The target was a Rieske domain-containing protein from Sphingomonadales.

Target sequence: MSDWVAAAPLDQLQRKKKLVVQVNGEDVLVCLFEGEVYAMADLCVHKHKRLSKGLIFQGKMICPGHQWAFDLKTGWEQQWSRCQPVYDTRVVDGTVEIFPVPRIIDSNPEGCAVQVG

Starting nanobody (VHH) binder, numbered sequentially along the chain: QVQLVESGGGLVQTGDSLRLSCAASGRLSSSFIMGWFRQAPGKERELVAAILVINGEEYYADFAKGRFTISRDNAKNMLYLRMSSLKPEDTAVYYCAAIEWPEDDDEAHYRYYWGQGTQVTVSS

In silico complex, binder last:
């Protein structure tokens, strides 16, 4: 049974912009961009570099290794048609929460699969 | 270490076109993004346009869409900004920028390299 997981205070994320938290034993990158919270697996699907050590630019998370650029909303990487696992997020009473089951990854041109819930 | 030198600024009239150039030198192997920023007096520096180096994807600020074009010549190690339909509100110092990642640093952190800036003034 899956329930929402408290990840971090929102004000901490506002100050730091990127945080890594544990969700069911996995490292999950949580980030803030243009007032919106996003979450994705911290290990890059390409070469397992840490996305938390990458760059947020224009709605993409850019991996520090080979500069794969993953859409923050969908996890979609256009050049290689790969998806980084992404997590649903919400803010409840000043706390960022993450749904601990990542979206099902699908390599289609419309982006990555959306979890139906 | 990356060095960036802009050129091509000047005084032009409303409706004119202008091409800015940026010569990049030094080691660029860790640069992820090349771009142009501008700063008008009393305002914060703002993105104009950028290229993501690995795949050539271009980004434009809303005010630049349809009027400005960013391009890169890898053989000459040059970044360009072609500006058309210039307006007085485009008056600013324009900066070439590179965002780099040190290859050997286990604690990855971004480095911004900036040129000296080139003044663009658009008269009514």
């Amino acid at each position: 049974m899956s329930d929402w997981v408290a990840a971090a205070p929102l004000d901490q994320l506002q100050r730091k912009k990127k945080l890594v938290v544990q969700v069911n034993g996995e490292d999950v990158l949580v980030c803030l961009f243009e007032g919106e919270v996003y979450a994705m697996a911290d290990l890059c699907v390409h070469k397992h570099k840490r996305l938390s050590k990458g760059l947020i630019f224009q709605g993409k998370m850019i991996c520090p290794g080979h500069q794969w650029a993953f859409d923050l909303k969908t996890g979609w990487e256009q050049q290689w048609s790969r998806c980084q696992p992404v997590y649903d997020t919400r803010v409840v009473d000043g706390t960022v929460e993450i749904f601990p089951v990542p979206r099902i990854i699908d390599s289609n041109p419309e982006g990555c699969a959306v979890q139906v819930g | 270490q990356v060095q960036l030198v802009e050129s091509g600024g000047g005084l032009v009239q409303t409706g004119d076109s202008l091409r800015l150039s940026c010569a990049a030198s030094g080691r660029l192997s860790s640069s992820f993004i090349m771009g142009w920023f501008r700063q008008a007096p009393g305002k914060e520096r703002e993105l104009v346009a950028a290229i993501l180096v690995i795949n050539g994807e271009e980004y434009y600020a809303d005010f630049a869409k349809g009027r400005f074009t960013i391009s890169r010549d890898n053989a000459k190690n040059m970044l360009y900004l072609r500006m058309s339909s210039l307006k007085p509100e485009d008056t600013a110092v324009y900066y070439c920028a590179a965002i780099e990642w040190p290859e050997d640093d286990d604690e990855a952190h971004y480095r911004y390299y900036w040129g000296q800036g080139t003044q663009v003034t658009v008269s009514s």

All structures and binding effects described here were computed, and none was measured.

Mutant 1, L52R/Y59K in CDR2, decreased predicted affinity relative to the starting design, which served as the reference. Both mutations put long, positively charged side chains in place of uncharged ones. Neither design could be placed on the target with confidence, so the decrease could not be traced to contacts.

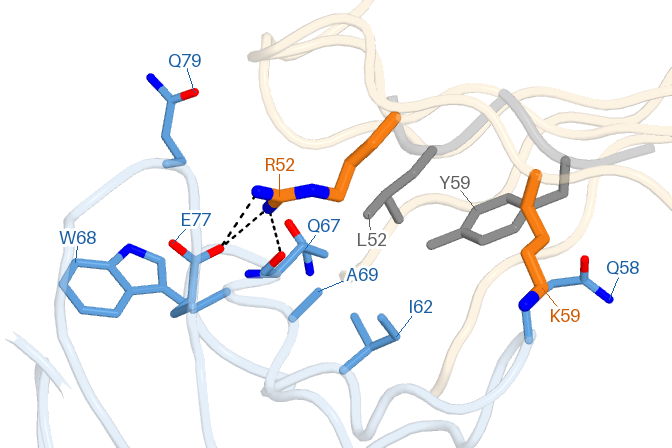
L52R/Y59K with target Q58, I62, Q67 and Q79, showing old side chains in gray, new ones in orange and target residues in blue. In every panel, a dashed line is a polar contact in that particular model; the description keeps to bonds found in a majority of the models.

Mutant 2 combined I33N in CDR1 with D106P/A108V in CDR3 and was predicted to be harmful. It made a hydrophobic CDR1 position polar and introduced a proline, which can restrict a loop's shape. The binding orientation remained uncertain, and the mutations were discarded.

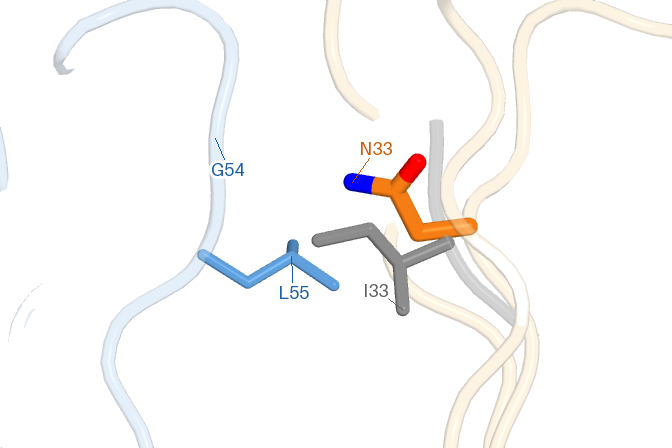
I33N with target G54 and L55, the old binder superimposed on the new pose.

In mutant 3, I33K/A50V/W101F/Y110F, the modelled interaction got weaker. The mutations spanned all three CDRs, adding a charge in CDR1 and bulk in CDR2 while removing hydrogen-bond donors from the CDR3 aromatics. No reliable pose emerged to explain the result, and the reference was retained.

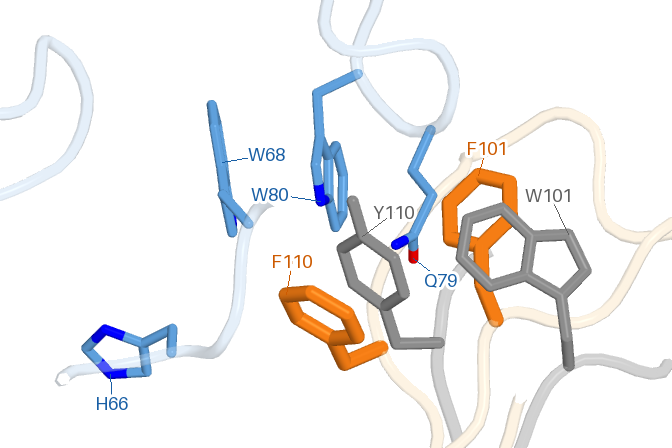
W101F/Y110F with target H66, W68, Q79 and W80, the old binder superimposed on the new pose.

Mutant 4, I33S/L52Y/W101V/E107Y, also touched every CDR and lowered predicted affinity. Binder positions 33 and 101 became smaller, while 52 and 107 became aromatic. Its placement on the target was again too uncertain to interpret, and it was not kept.

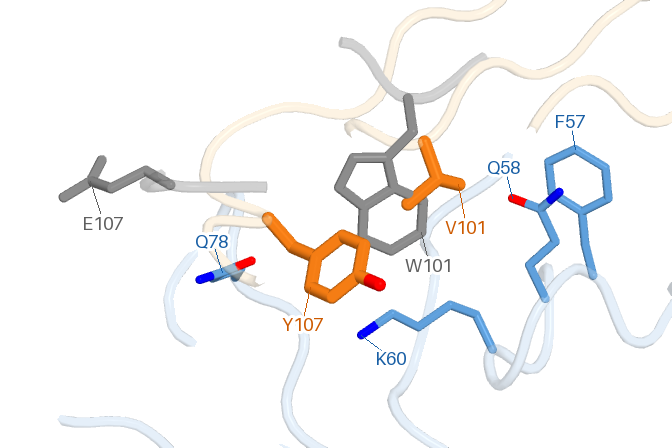
W101V/E107Y with target F57, Q58, K60 and Q78, the old binder superimposed on the new pose.

Mutant 5, I99V/D106N/E107V/Y110P, was confined to CDR3 and was predicted to be harmful. Removing acidic side chains and exchanging tyrosine for proline produced no well-defined complex. The starting design remained the reference.

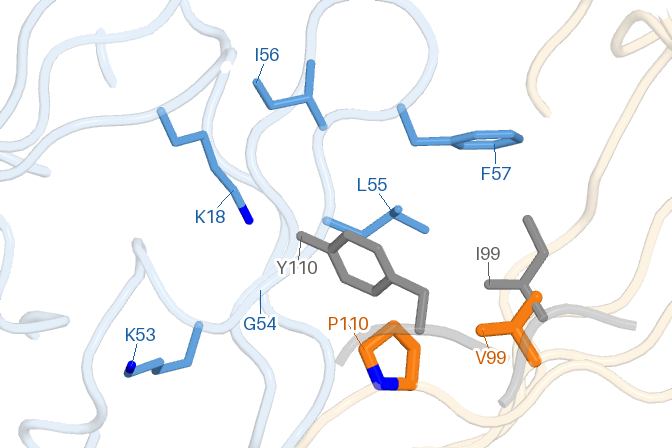
I99V/Y110P with target K18, G54, L55, I56 and F57.

Mutant 6 joined I54L/E57L in CDR2 to W101L in CDR3, and predicted affinity increased greatly. The binder now adopted a credible pose. Its L54 lay against target Q67 and hydrogen-bonded to it through the backbone, while its L57 only grazed target A69, Q78 and Q79. Binder L101 rested on target G54, L55 and P64, a largely nonpolar surface that plausibly suited leucine better than a bulky tryptophan. The individual contributions could not be separated, and all three mutations entered the new reference.

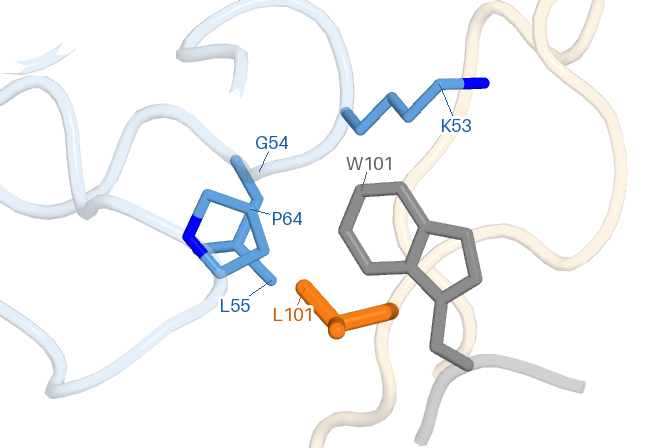
W101L with target K53, G54, L55 and P64, the old binder superimposed on the new pose.

With mutant 7, L52I/N55T/Y59F in CDR2 plus E103S in CDR3, the modelled interaction got stronger. Binder I52 kept leucine's contacts with target I62 and Q67, and binder F59 kept tyrosine's with target F57, Q58 and K60, suggesting that the hydroxyl was dispensable. Binder N55 had hydrogen-bonded to target Q67 and Q79. Threonine instead leaned against Q67 and bonded to Q79 through both backbone and side chain. Binder position 103 had no persistent contact in either form.

Elsewhere, binder L54 gained packing against target H66, while binder F32 and V53 lost their backbone hydrogen bonds to target Q67. Improved nonpolar fit may have outweighed the lost bonds, although no single mutation could be credited. This mutant became the reference.

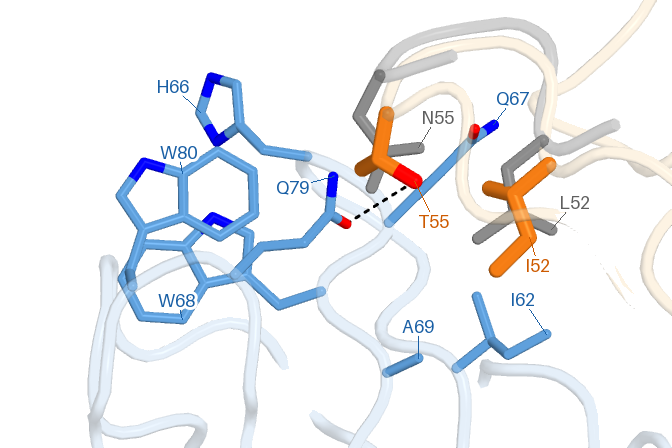
L52I/N55T with target I62, H66, Q67 and Q79.

Mutant 8, I33V in CDR1 with I52L/V53L/F59R in CDR2, sharply decreased predicted affinity. In the reference, binder I33 had contacted target L55, F57 and I62, binder I52 had contacted target I62 and Q67, and binder V53 had only brushed target Q67. The mutant no longer had a dependable pose and was rejected. F59R was the most drastic chemical change, replacing a ring that lay against target F57, Q58 and K60 with a positive charge that K60 might repel, but its effect was not isolated.

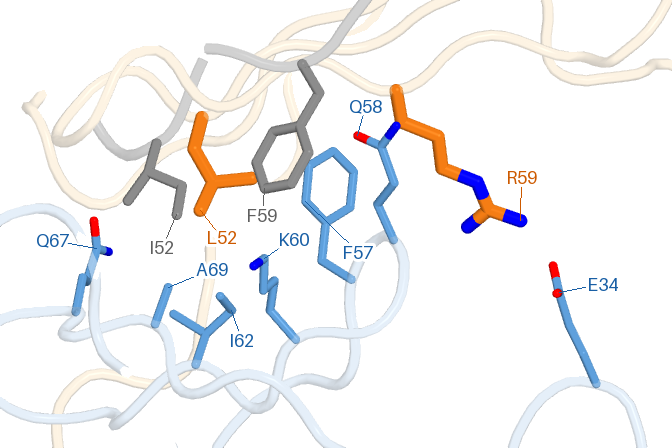
I52L/F59R with target F57, Q58, K60, I62 and Q67.

Mutant 9, the single CDR1 mutation S31I, was predicted to be helpful. Serine and isoleucine both made only marginal contact with target Q67, so the contacts did not account for the gain. S31I was added to the reference.

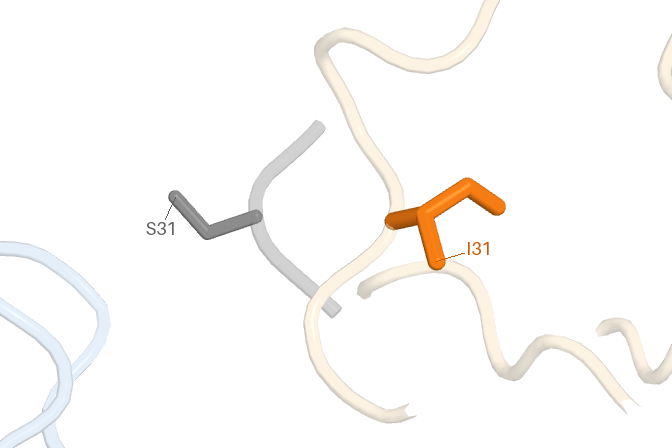
S31I, the old binder superimposed on the new pose, with no target residue near enough to be drawn.

Mutant 10, L54E in CDR2, was predicted to be harmless, though it brought no clear benefit. Glutamate lost leucine's contact with target H66 but preserved the packing and backbone hydrogen bond with target Q67. This suggested that the position contributed mainly through its backbone and the inner part of its side chain. The reference kept leucine.

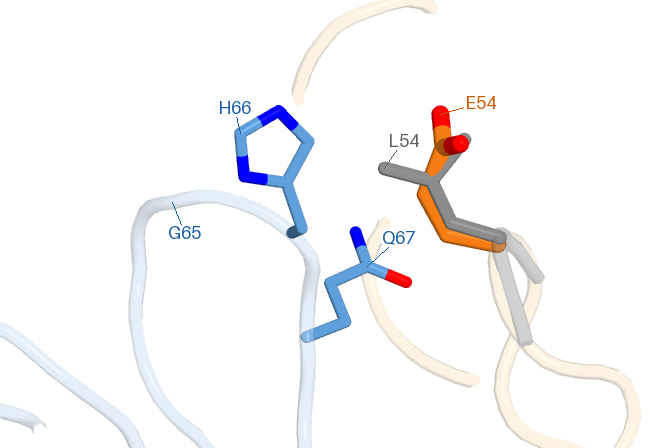
L54E with target G65, H66 and Q67.

In mutant 11, I52M in CDR2, the modelled interaction got much weaker. Methionine still touched target I62 and Q67 and also reached A69, and binder Y110 gained contact with target I56. However, binder I33 lost target I62, and the binder's framework residue L47 lost target F57. The longer, unbranched side chain may have shifted the binder on a surface better matched to a compact one. Isoleucine was retained.

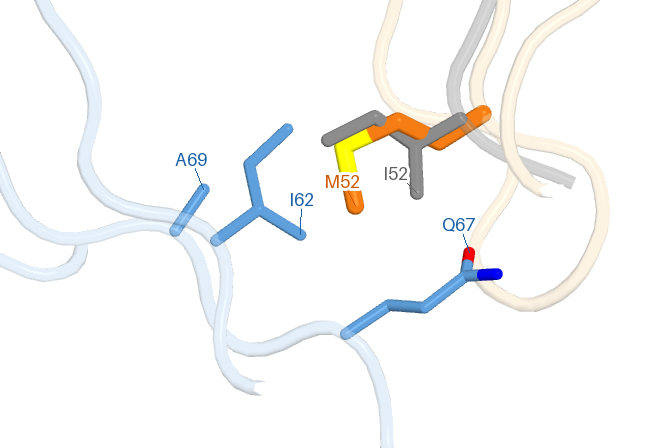
I52M with target I62, Q67 and A69.

Mutant 12, D104E in CDR3, left predicted affinity essentially unchanged. Neither acidic residue engaged the target consistently, which probably explained why the extra methylene made little difference. The reference kept aspartate.

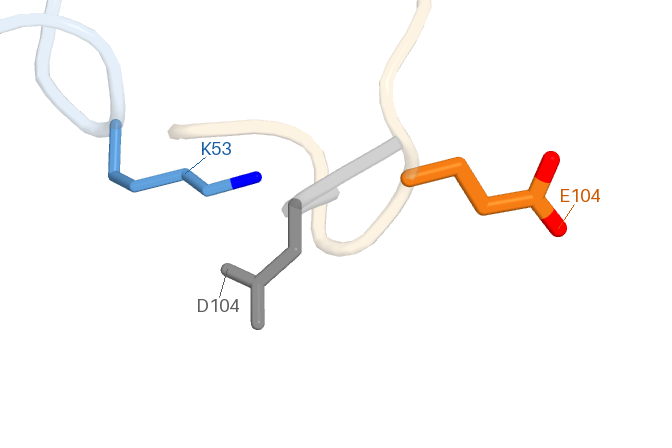
D104E with target K53.

Mutant 13, L57V in CDR2 with I99L/L101F/D104S in CDR3, was predicted to be very harmful. Binder V57 kept leucine's contact with target Q78 and added Q79, binder position 99 stayed against target F57, and binder position 104 remained unengaged. Binder L101 had covered target G54 and P64, whereas phenylalanine lay on L55 and P64. In CDR1, binder F32 lost target P64 and binder I33 lost target I62. The larger ring at 101 may have disturbed the neighboring loop, but the other mutations could also have contributed. None was carried forward.

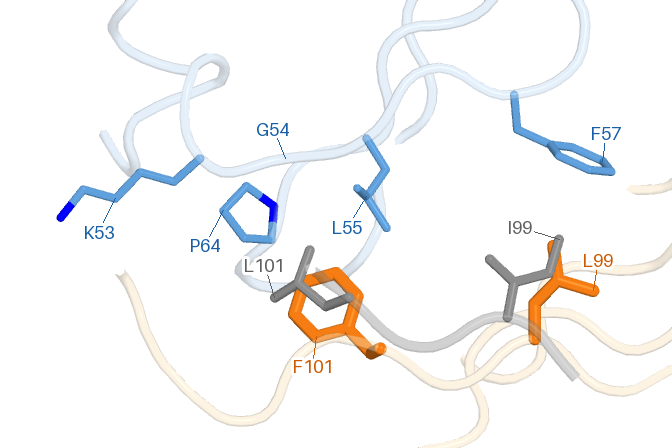
I99L/L101F with target G54, L55, F57 and P64.

Mutant 14, F32L/F59Y/Y110F, altered one aromatic residue in each CDR and greatly decreased predicted affinity. Binder F32 had spanned target L55, I62, P64 and Q67, but leucine reached only L55 and Q67. Binder Y59 made the same contacts as phenylalanine. Binder F110 kept tyrosine's contact with target L55 and added G54, and binder V53 regained its backbone hydrogen bond to target Q67. Poorer coverage of the hydrophobic surface by position 32 was one possible cause, as was the missing hydroxyl at 110. The reference was unchanged.

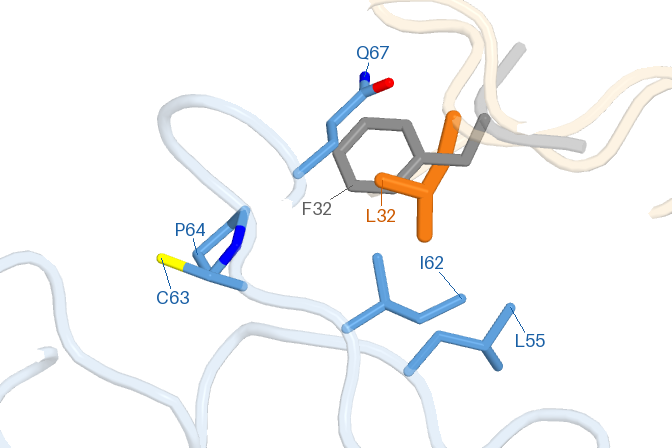
F32L with target L55, I62, P64 and Q67.

For mutant 15, A50L/V53T/T55I in CDR2 with Y110S in CDR3, the modelled interaction was much weaker. Binder T53 formed a hydrogen bond to target Q67, which valine had only skimmed. Binder I55 gave up threonine's bonds to target Q79, instead contacting target I62 and Q67 and bonding to Q67 through its backbone. Binder A50 had rested on target F57 and binder Y110 on target L55, but neither replacement held a lasting contact. Binder L47 also lost target F57 and Q58, and binder I33 lost target I62. The new hydrogen bonds apparently could not offset this loss of hydrophobic contact, and the mutant was dropped.

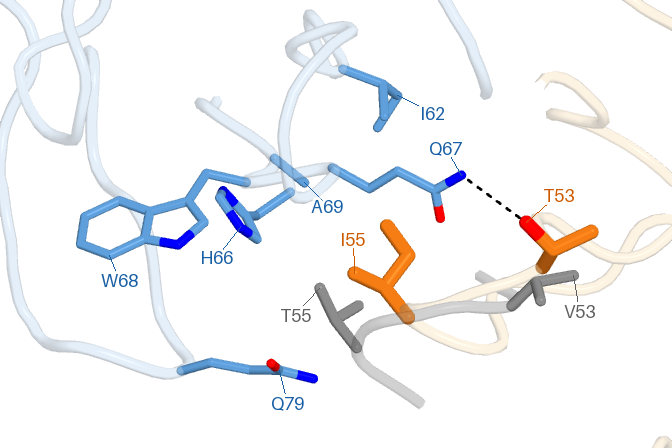
V53T/T55I with target I62, Q67, A69 and Q79.

Mutant 16, F32V/I33V in CDR1, increased predicted affinity. Binder V32 retained target L55, I62 and Q67 but no longer reached P64. Binder V33 retained target L55 and F57 but not I62. Because contacts were only lost, they offered no direct explanation, although the smaller, β-branched pair may have fitted the surface with less crowding. The result also indicated that the loss of these same contacts in earlier mutants need not have caused their predicted weakening. Both valines entered the reference.

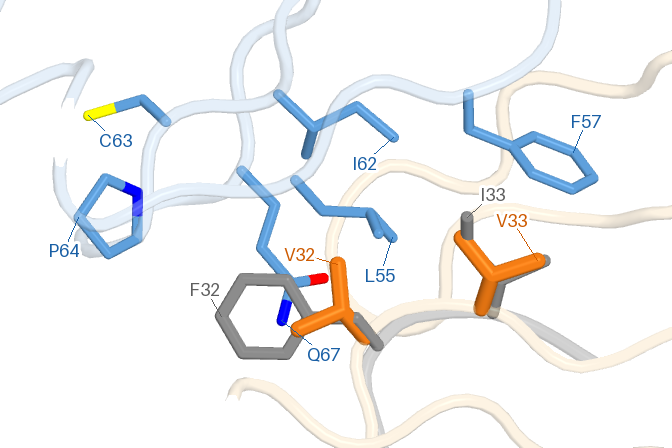
F32V/I33V with target L55, F57, I62, P64 and Q67.

Mutant 17, T55N/F59Q in CDR2, caused a large decrease in predicted affinity. Binder N55 preserved threonine's packing on target Q67 and its backbone bond to target Q79, and added packing on Q79 and a bond to the Q67 backbone. Binder L57 gained contact with target K60. Binder Q59 hydrogen-bonded to the backbone of target Q58 but lost the ring's packing against target F57, Q58 and K60. Since asparagine had occupied position 55 in mutant 6, loss of the ring seemed the likelier cause, although this was not tested alone. Neither mutation was kept.

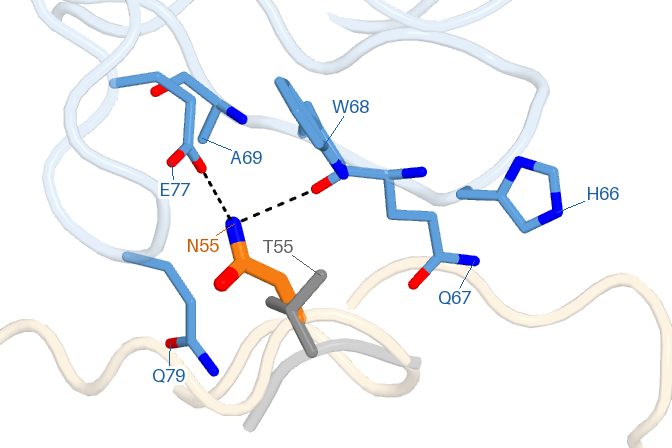
T55N with target Q67, W68, A69 and Q79.

Mutant 18, V33G/I52F/F59K/Y110F, spanned all three CDRs and was predicted to be severely harmful. No trustworthy pose remained. Glycine removed the side chain that had met target L55 and F57, phenylalanine added bulk beside target I62 and Q67, and lysine replaced the ring next to target K60. Y110F removed the hydroxyl that, in the reference, had bonded to the backbone of target I56 while the ring lay on target L55. Any of these could have contributed, and the mutant was rejected.

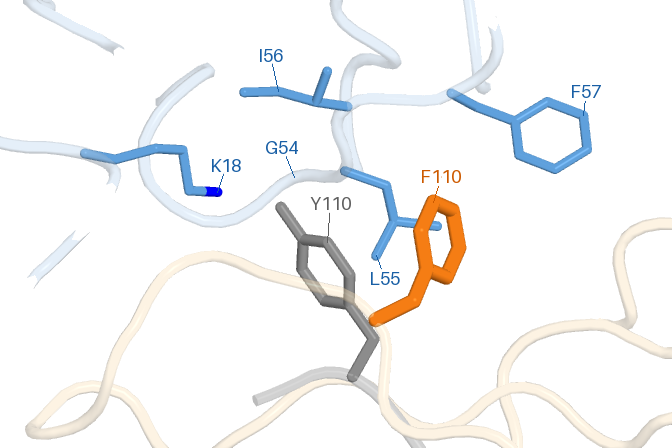
Y110F with target K18, G54, L55, I56 and F57.

The best design was therefore mutant 16, which carried S31I/F32V/I33V/L52I/I54L/N55T/E57L/Y59F/W101L/E103S. It had a confidently modelled interface and much higher predicted affinity than the starting design.

Final sequence: QVQLVESGGGLVQTGDSLRLSCAASGRLSSIVVMGWFRQAPGKERELVAAIIVLTGLEFYADFAKGRFTISRDNAKNMLYLRMSSLKPEDTAVYYCAAIELPSDDDEAHYRYYWGQGTQVTVSS

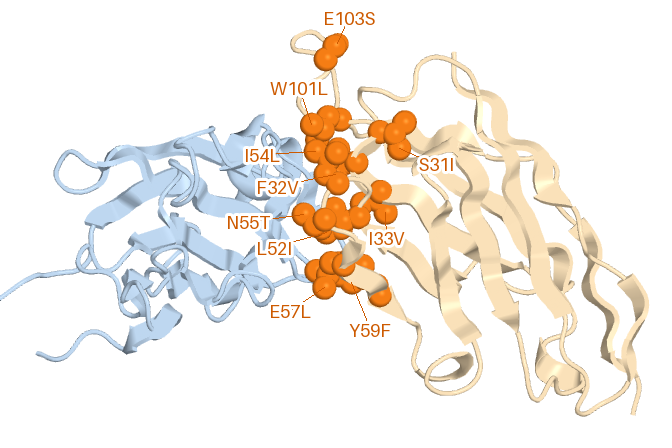
The whole final complex, with the target in pale blue, the binder in pale orange and side chains that differ from the start as orange spheres.

Overall, the predictions favored a binder that covered the hydrophobic strand residues L55, F57 and I62 of the target with closely fitting nonpolar side chains. Binder V32, V33, A50, I52 and I99 supplied these, with framework L47 against target F57 and Q58. Around them, the favored residues were an aromatic at binder position 59 against target F57, Q58 and K60, leucine at 101 against target G54 and P64, and tyrosine at 110, which lay on target L55 and bonded to the I56 backbone. On the glutamine-rich side, binder L54 and T55 made backbone hydrogen bonds to target Q67 and Q79, respectively, and binder L57 rested on target Q78. Isoleucine was favored at binder position 31 for unclear reasons, while 54 and 104 tolerated glutamate.

The clearest mutation to avoid was I52M. Charged or polar replacements for the ring at binder position 59, aromatics at 52 or 101, leucine at 50, polar residues or glycine at 33, and replacement of Y110 also appeared unfavorable, though only in combination with other mutations. Extra contacts or hydrogen bonds did not reliably raise predicted affinity, and the models appeared to favor side chains of the right size and shape over those that simply reached farther.